Student: The target is a 6-pyruvoyl tetrahydropterin synthase family protein from Streptomycetaceae.

Target sequence: MRYTVQKKIGPISAMHAINSLPEGHECRNLHGHNLYVDLTLGADKLTEPGFVIDFNDLAPVETYLRSWSRMESLGELFPDGRDATVEHLAEHVADWYATNIAPTAPSCQLLSVTVHETDTCSATYTTTAGLEATR

Starting minibinder: GRREAAEEAIRRFKEIMGDDIEEAYAYVYEDYIYFEFYRNGRLKFFALYADDMSDEEIYSLALRRLLAFA

Folding the sequences together gives this model.
């Protein structure tokens, strides 16, 4: 993609537990993190006045992520029983974007989602468009 | 309002934690309430997006989060 932009959203103060970890592991129990979510978007052509996307059009995903702060556990996002790891959260956000934002933002594509669990620990989900752009 | 509920959660948190917690504060912004405190010399914080919450809901959730992030 010729142009890329990034929007960082947070802090999203949310709770999770990684239930598949062994007893005694600190992260097995319900605990909180201040998450930051990076959306990386790309386009080959800019809109007027020269945007990949108007960042205000990302407000619905920002509102959605803010709602995580009220959830008892982010495990609620995974009724299939997967743990709410930052890897799974990144993929979930990409799926949410594809369903709720992409139909109204046809001029750009989401390339990746990065979920920062701490200052030093993060996970990235790369979309199909993102994989194509790095080749 | 929101400020009073957040401050009451801070007061209750400090009662529960005693000397383990110092310098606990709540800052009310347009979109969210930011909480911070120190424990063992380390800053802890969280943000609560509370636009549609009652004062009682704010108090209850804030206190649960303060205890969980401590």
């Amino acid at each position: 993609m010729r142009y890329t932009v990034q929007k960082k959203i947070g802090p999203i103060s949310a709770m999770h537990a990684i239930n598949s970890l062994p007893e005694g592991h600190e992260c097995r129990n319900l605990h909180g993190h201040n998450l930051y979510v990076d959306l990386t978007l790309g386009a080959d052509k800019l809109t007027e006045p020269g945007f990949v996307i108007d960042f205000n059009d990302l407000a619905p995903v920002e509102t959605y992520l803010r709602s995580w702060s009220r959830m008892e556990s982010l495990g609620e996002l995974f009724p299939d029983g997967r743990d709410a790891t930052v890897e799974h959260l990144a993929e979930h956000v990409a799926d949410w974007y594809a369903t709720n934002i992409a139909p109204t933002a046809p001029s750009c594509q989401l390339l990746s989602v990065t979920v920062h669990e701490t200052d030093t620990c993060s996970a990235t989900y790369t979309t199909t468009a993102g994989l194509e752009a790095t080749r | 309002g929101r400020r009073e509920a957040a401050e009451e959660a801070i007061r209750r948190f400090k009662e529960i934690m005693g000397d383990d917690i110092e310098e606990a504060y709540a800052y009310v912004y347009e979109d969210y309430i930011y909480f911070e405190f120190y424990r063992n010399g380390r800053l802890k914080f969280f943000a609560l997006y509370a636009d549609d919450m009652s004062d009682e809901e704010i108090y209850s959730l804030a206190l649960r989060r303060l205890l969980a992030f401590a």

Tutor: All the structures and effects we discuss come from computation, and none has been measured in an experiment.

Student: The first trial is R65L, in the binder's second helix. What happens?

Tutor: Predicted affinity is much higher, and this becomes the running best. Arg65 lies against target Met15 and hydrogen-bonds to the backbone of target Ser69 and Met71. Leucine keeps only the Met15 contact, which probably suits a nonpolar side chain better. Neighbours also adjust: binder Arg64 reaches Met15, and Leu48 and Tyr49 meet Ser69, while Asp52 loses its salt bridge to target Arg70.

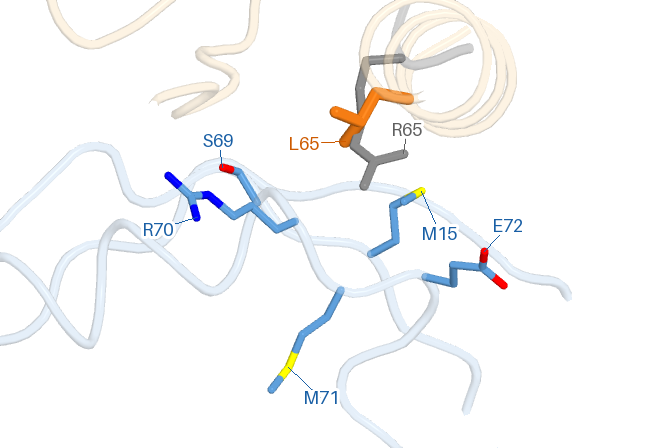
R65L, with the old side chain in gray, the new one in orange, and target Met15, Ser69, Arg70, Met71 and Glu72 in blue. Here and below, any dashes link polar atoms that lie close in one sampled model; the description keeps to bonds found in a majority of the models.

Student: What about F69I, further along that helix?

Tutor: The design is predicted to bind far more weakly. Binder Phe69 nestles against target Ser13, Gly32, His33 and Asn34, whereas with isoleucine no reliable bound arrangement emerges. A branched side chain apparently cannot stand in for the flat ring.

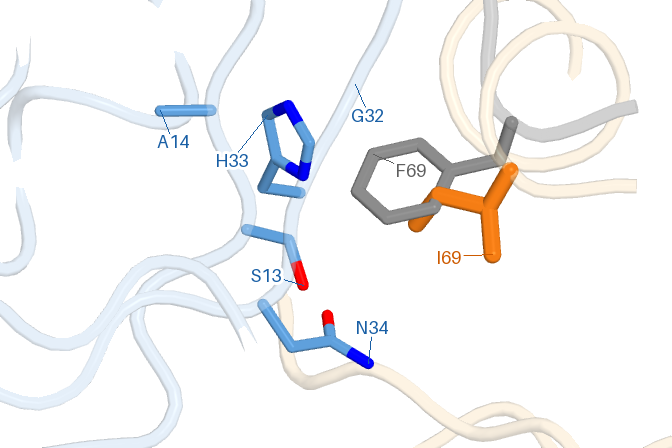
F69I beside target Ser13, Gly32, His33 and Asn34.

Student: And R64Y together with A68F, in the same helix?

Tutor: Predicted affinity is much lower. Tyr64 keeps the arginine's contacts with target Glu72 but leaves Met15. Phe68 touches target Met15 and Leu30, giving up alanine's contact with His31 and its backbone hydrogen bond to Gly32. The ring may be too bulky for so close an approach, though this trial cannot separate the replacements.

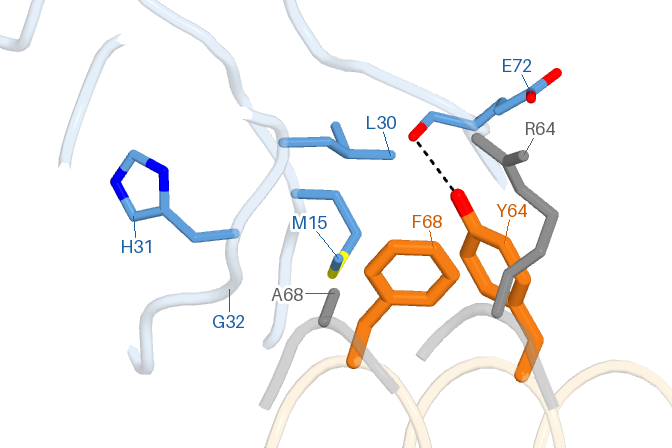
R64Y and A68F with target Met15, Leu30, His31, Gly32 and Glu72.

Student: How does A68S fare?

Tutor: It is predicted to bind more weakly. Serine preserves the contact with target Met15 and the bond to Gly32, but no longer touches His31. A polar hydroxyl seems less suited to this spot than alanine's plain methyl group.

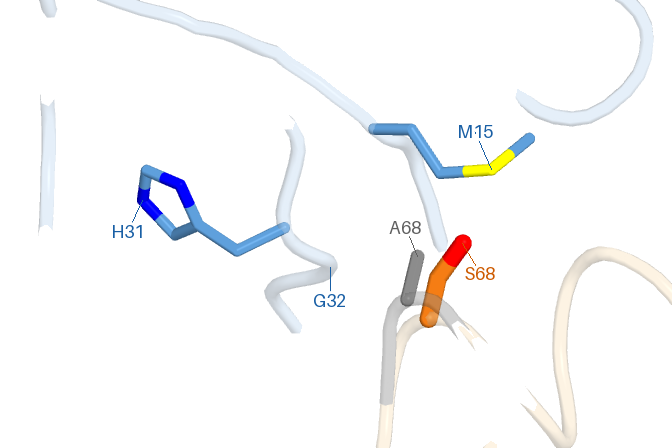
A68S near target Met15, His31 and Gly32.

Student: What does L61T do, earlier in that helix?

Tutor: Predicted affinity is about the same, so the running best stays. Leu61 rests on target Arg70, while the shorter threonine only grazes Ser69 and Arg70. Some hydrogen bonds disappear elsewhere, but binder Asp52 regains its salt bridge, which may compensate.

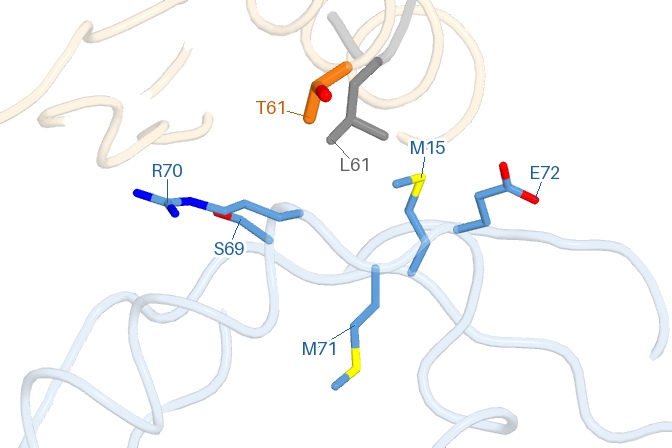
L61T with target Met15, Ser69, Arg70, Met71 and Glu72.

Student: Next is Y32S, in the binder's second strand.

Tutor: This design is predicted to bind more tightly, and Y32S joins R65L in the running best. Neither tyrosine nor serine touches the target steadily, so the effect is presumably indirect. Binder Tyr49 regains a hydrogen bond to the backbone of target Pro11, Asp52 pairs with target Arg70, and Leu61 reaches target Ser69. Other contacts with Ser69 and Arg70 vanish, so the exchange does not clearly explain the gain.

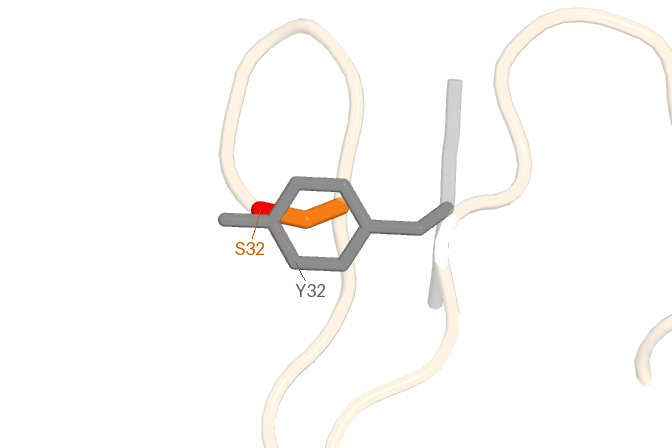
Y32S, with no target residue close enough to be drawn.

Student: What about D52P, in the loop after the third strand?

Tutor: Predicted affinity is lower. Proline trades the salt bridge with target Arg70 for a backbone hydrogen bond, and binder Tyr49 loses its own backbone bond to that arginine. Both removing the negative charge and stiffening the loop could contribute.

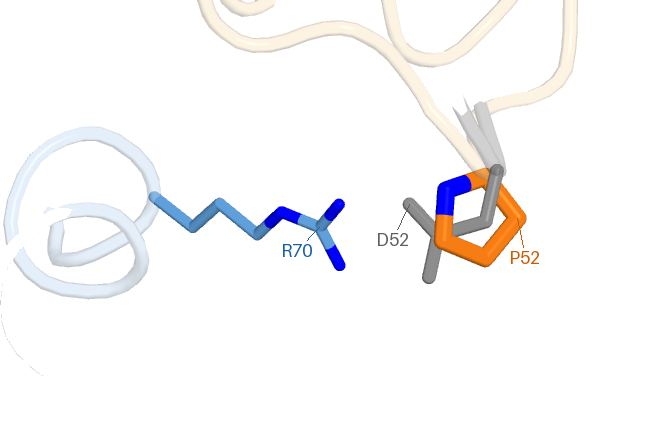
D52P beside target Arg70.

Student: Suppose A47E, in the third strand, comes with F69L?

Tutor: The pair is predicted to bind much more weakly. Ala47 normally makes a backbone hydrogen bond to target Ser13, which binder Phe69 also touches. With both replaced, the binder cannot be placed with any certainty, and either change might be responsible.

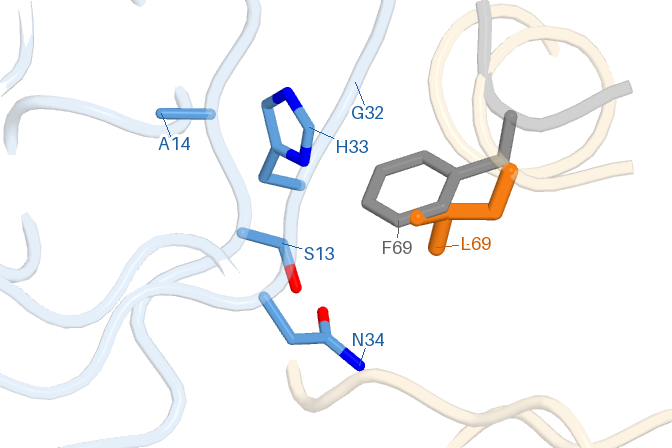
F69L from this pair, with target Ser13, Gly32, His33 and Asn34.

Student: Back in the loop, what follows from M53W?

Tutor: Lower predicted affinity. Tryptophan leans on target Arg70 as methionine does, but the backbone bond from binder Tyr49 to Arg70 is lost. The rigid ring adds no new partner and may fit less easily than a flexible chain.

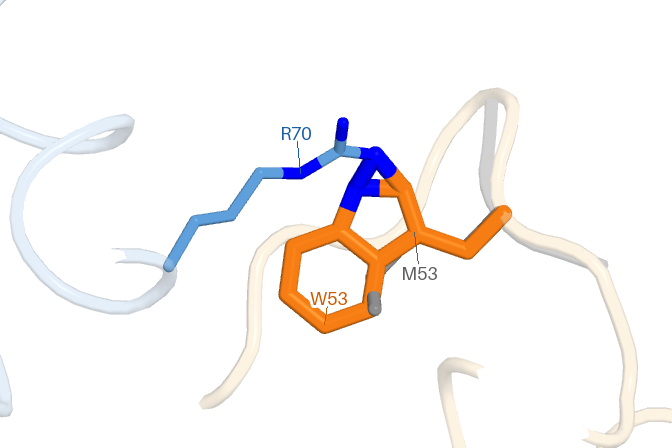
M53W next to target Arg70.

Student: How about A68G with F69H?

Tutor: Predicted affinity is far lower. Gly68 retains the backbone bond to target Gly32, but has no methyl to lay against Met15 and His31. His69 hydrogen-bonds to target Ser13 and touches His33, losing Gly32 and Asn34. Binder Ala47 and Tyr49 also lose backbone bonds to the target. Reduced nonpolar contact is a plausible cause, with each replacement's share unknown.

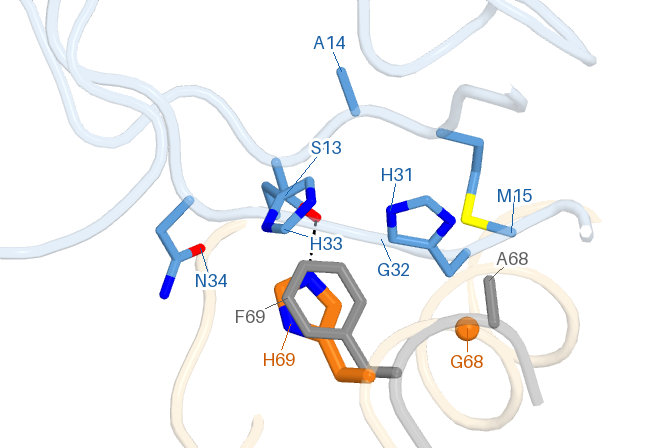
A68G and F69H among target Ser13, Met15, His31, Gly32, His33 and Asn34.

Student: And F69T?

Tutor: It is predicted to bind far more weakly. No dependable complex is modelled, probably because small, polar threonine cannot cover the surface that phenylalanine occupies around target Ser13 and His33.

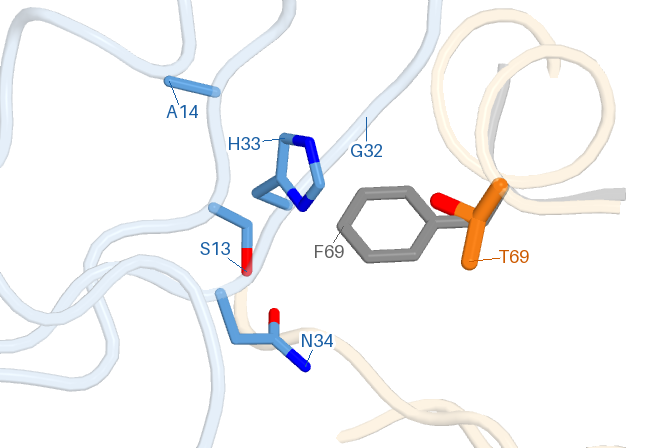
F69T near target Ser13, Gly32, His33 and Asn34.

Student: What comes of combining M53E and F69S?

Tutor: Here predicted affinity is much lower. Glutamate could in principle pair with target Arg70, where Met53 rests, but the binder has no well-defined position in which to judge that. Losing the Phe69 ring may be enough to explain the result, so M53E itself remains an open question.

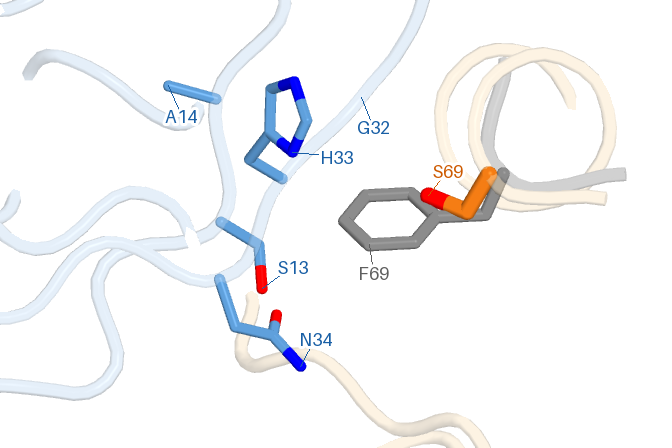
F69S from this pair, with target Ser13, Gly32, His33 and Asn34.

Student: What does F69L do alone?

Tutor: The design is predicted to bind much more weakly, again without a credible bound arrangement. F69L therefore does that damage even without A47E. Since leucine and isoleucine are both hydrophobic, this patch appears to need phenylalanine's size and flat shape too.

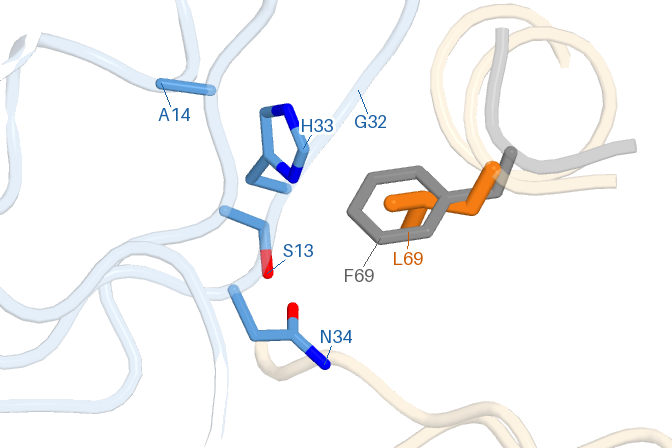
F69L beside target Ser13, Gly32, His33 and Asn34.

Student: Moving to the third strand, what about F45Q?

Tutor: Predicted affinity is lower. Glutamine keeps the backbone hydrogen bond to target Asn34 but loses the ring's packing against it, and binder Asp52 loses its salt bridge. This suggests that side-chain surface matters here alongside the backbone bond.

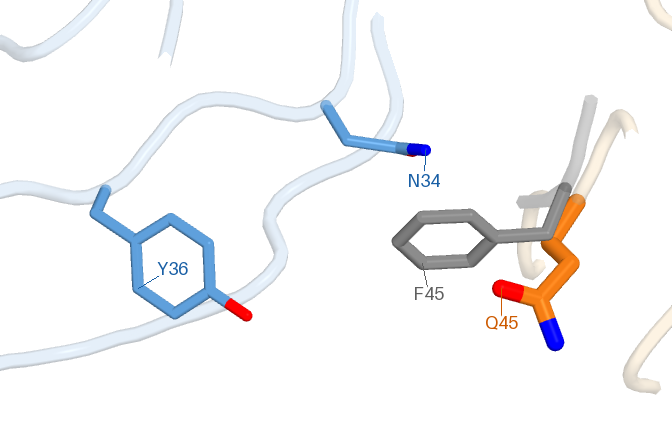
F45Q with target Asn34 and Tyr36.

Student: How does L61A compare with the running best?

Tutor: Predicted affinity is essentially unchanged, and leucine stays. Alanine gives up steady contact with target Ser69 and Arg70, and the Asp52 salt bridge and Tyr49's bond to target Pro11 go too. Meanwhile binder Ser32, Leu48 and Tyr49 pick up target Arg66, Ser69 and Thr63, respectively. As with threonine, the interface seems able to adjust.

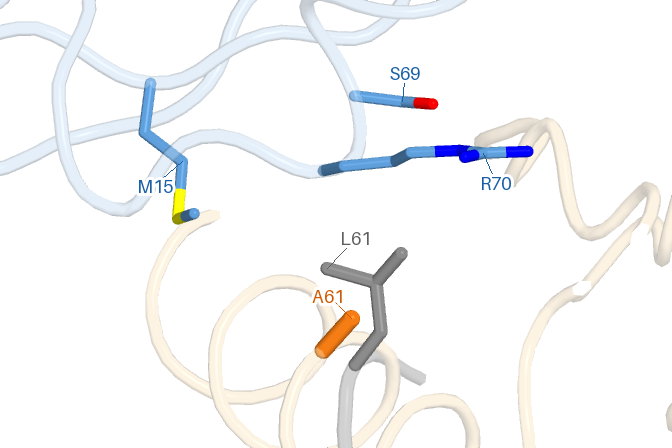
L61A near target Met15, Ser69 and Arg70.

Student: What happens with F45W in the third strand and L67F in the second helix?

Tutor: Together they are predicted to bind more tightly, and both enter the running best. Trp45 keeps the packing and backbone bond with target Asn34 and extends to Pro11. Position 67 has no lasting target contact before or after. A broader aromatic face against proline is an appealing explanation, but neither replacement is tested alone.

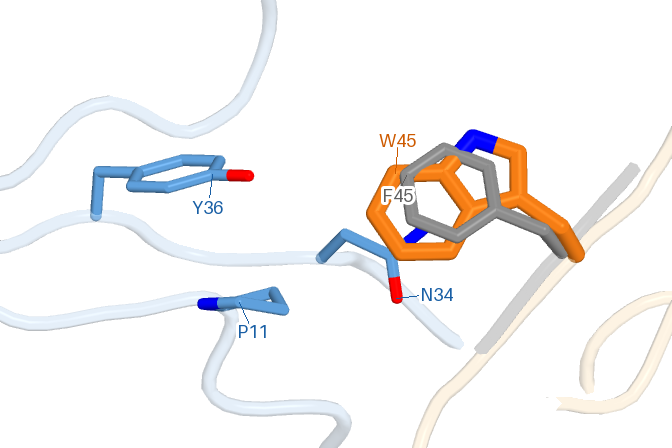
F45W beside target Pro11, Asn34 and Tyr36.

Student: And D20R, in a binder loop?

Tutor: There is no appreciable change in predicted affinity, and it is not carried forward. Neither side chain engages the target steadily, which probably explains why reversing the charge matters so little.

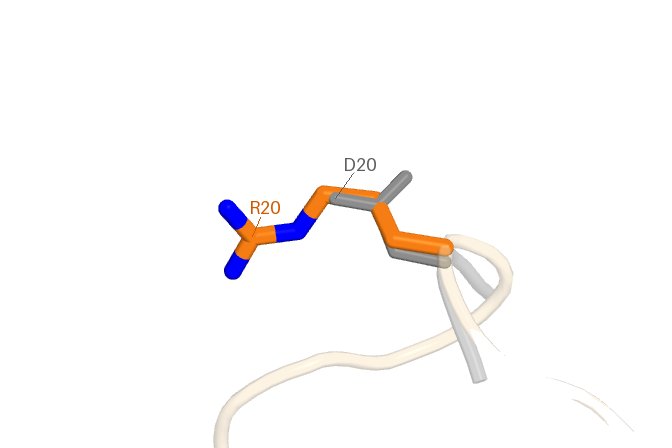
D20R, with no target residue near enough to show.

Student: What about R64Y by itself?

Tutor: Predicted affinity is much lower. Arg64 touches target Met15, and tyrosine keeps that contact while adding Leu30 and Glu72. Binder Tyr49 loses its bond to target Pro11, and Asp51 gains one to target Arg70. These contacts do not readily explain so large a drop. The result also means that A68F cannot be assumed to cause the earlier pair's loss.

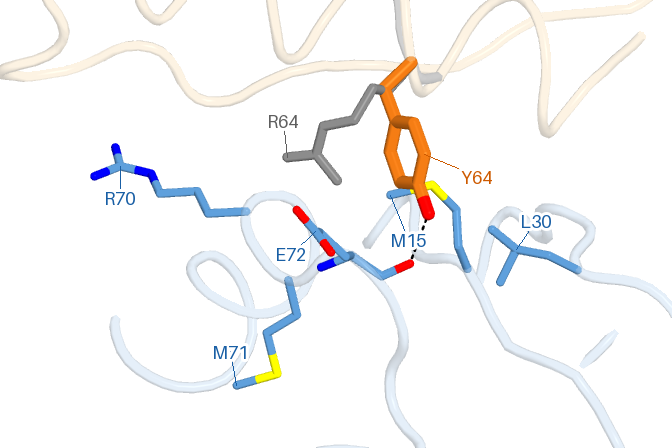
R64Y with target Met15, Leu30, Arg70, Met71 and Glu72.

Student: Which design is best overall?

Tutor: The one carrying Y32S, F45W, R65L and L67F. It is predicted to bind far more tightly than the start, with a confidently modelled interface.

Final sequence: GRREAAEEAIRRFKEIMGDDIEEAYAYVYEDSIYFEFYRNGRLKWFALYADDMSDEEIYSLALRLLFAFA

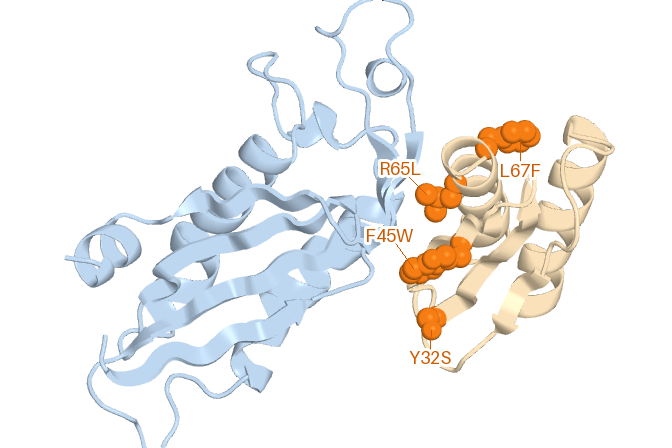
The final complex, with the target in pale blue, the binder in pale orange, and side chains that differ from the start as orange spheres.

Student: So what does this target want from a binder?

Tutor: Above all, the predictions favor phenylalanine at binder position 69, against target Ser13 and Gly32 through Asn34. Around target Met15, they favor nonpolar Leu65, small Ala68 with its backbone bonded to target Gly32, and arginine over tyrosine at 64.

Along the binder's third strand, they favor a large aromatic at 45, by target Pro11 and Asn34, with Ala47 and Tyr49 supplying hydrogen bonds to target Ser13 and Pro11. Facing target Arg70, acidic Asp52 and flexible Met53 are preferred. Serine does better than tyrosine at 32, apparently indirectly, while positions 20 and 61 tolerate the replacements tried.

The predictions argue against aliphatic or small polar residues at 69, serine at 68, glutamine at 45, proline at 52, and bulky rings at 53 or 64, even when a ring touches more of the target.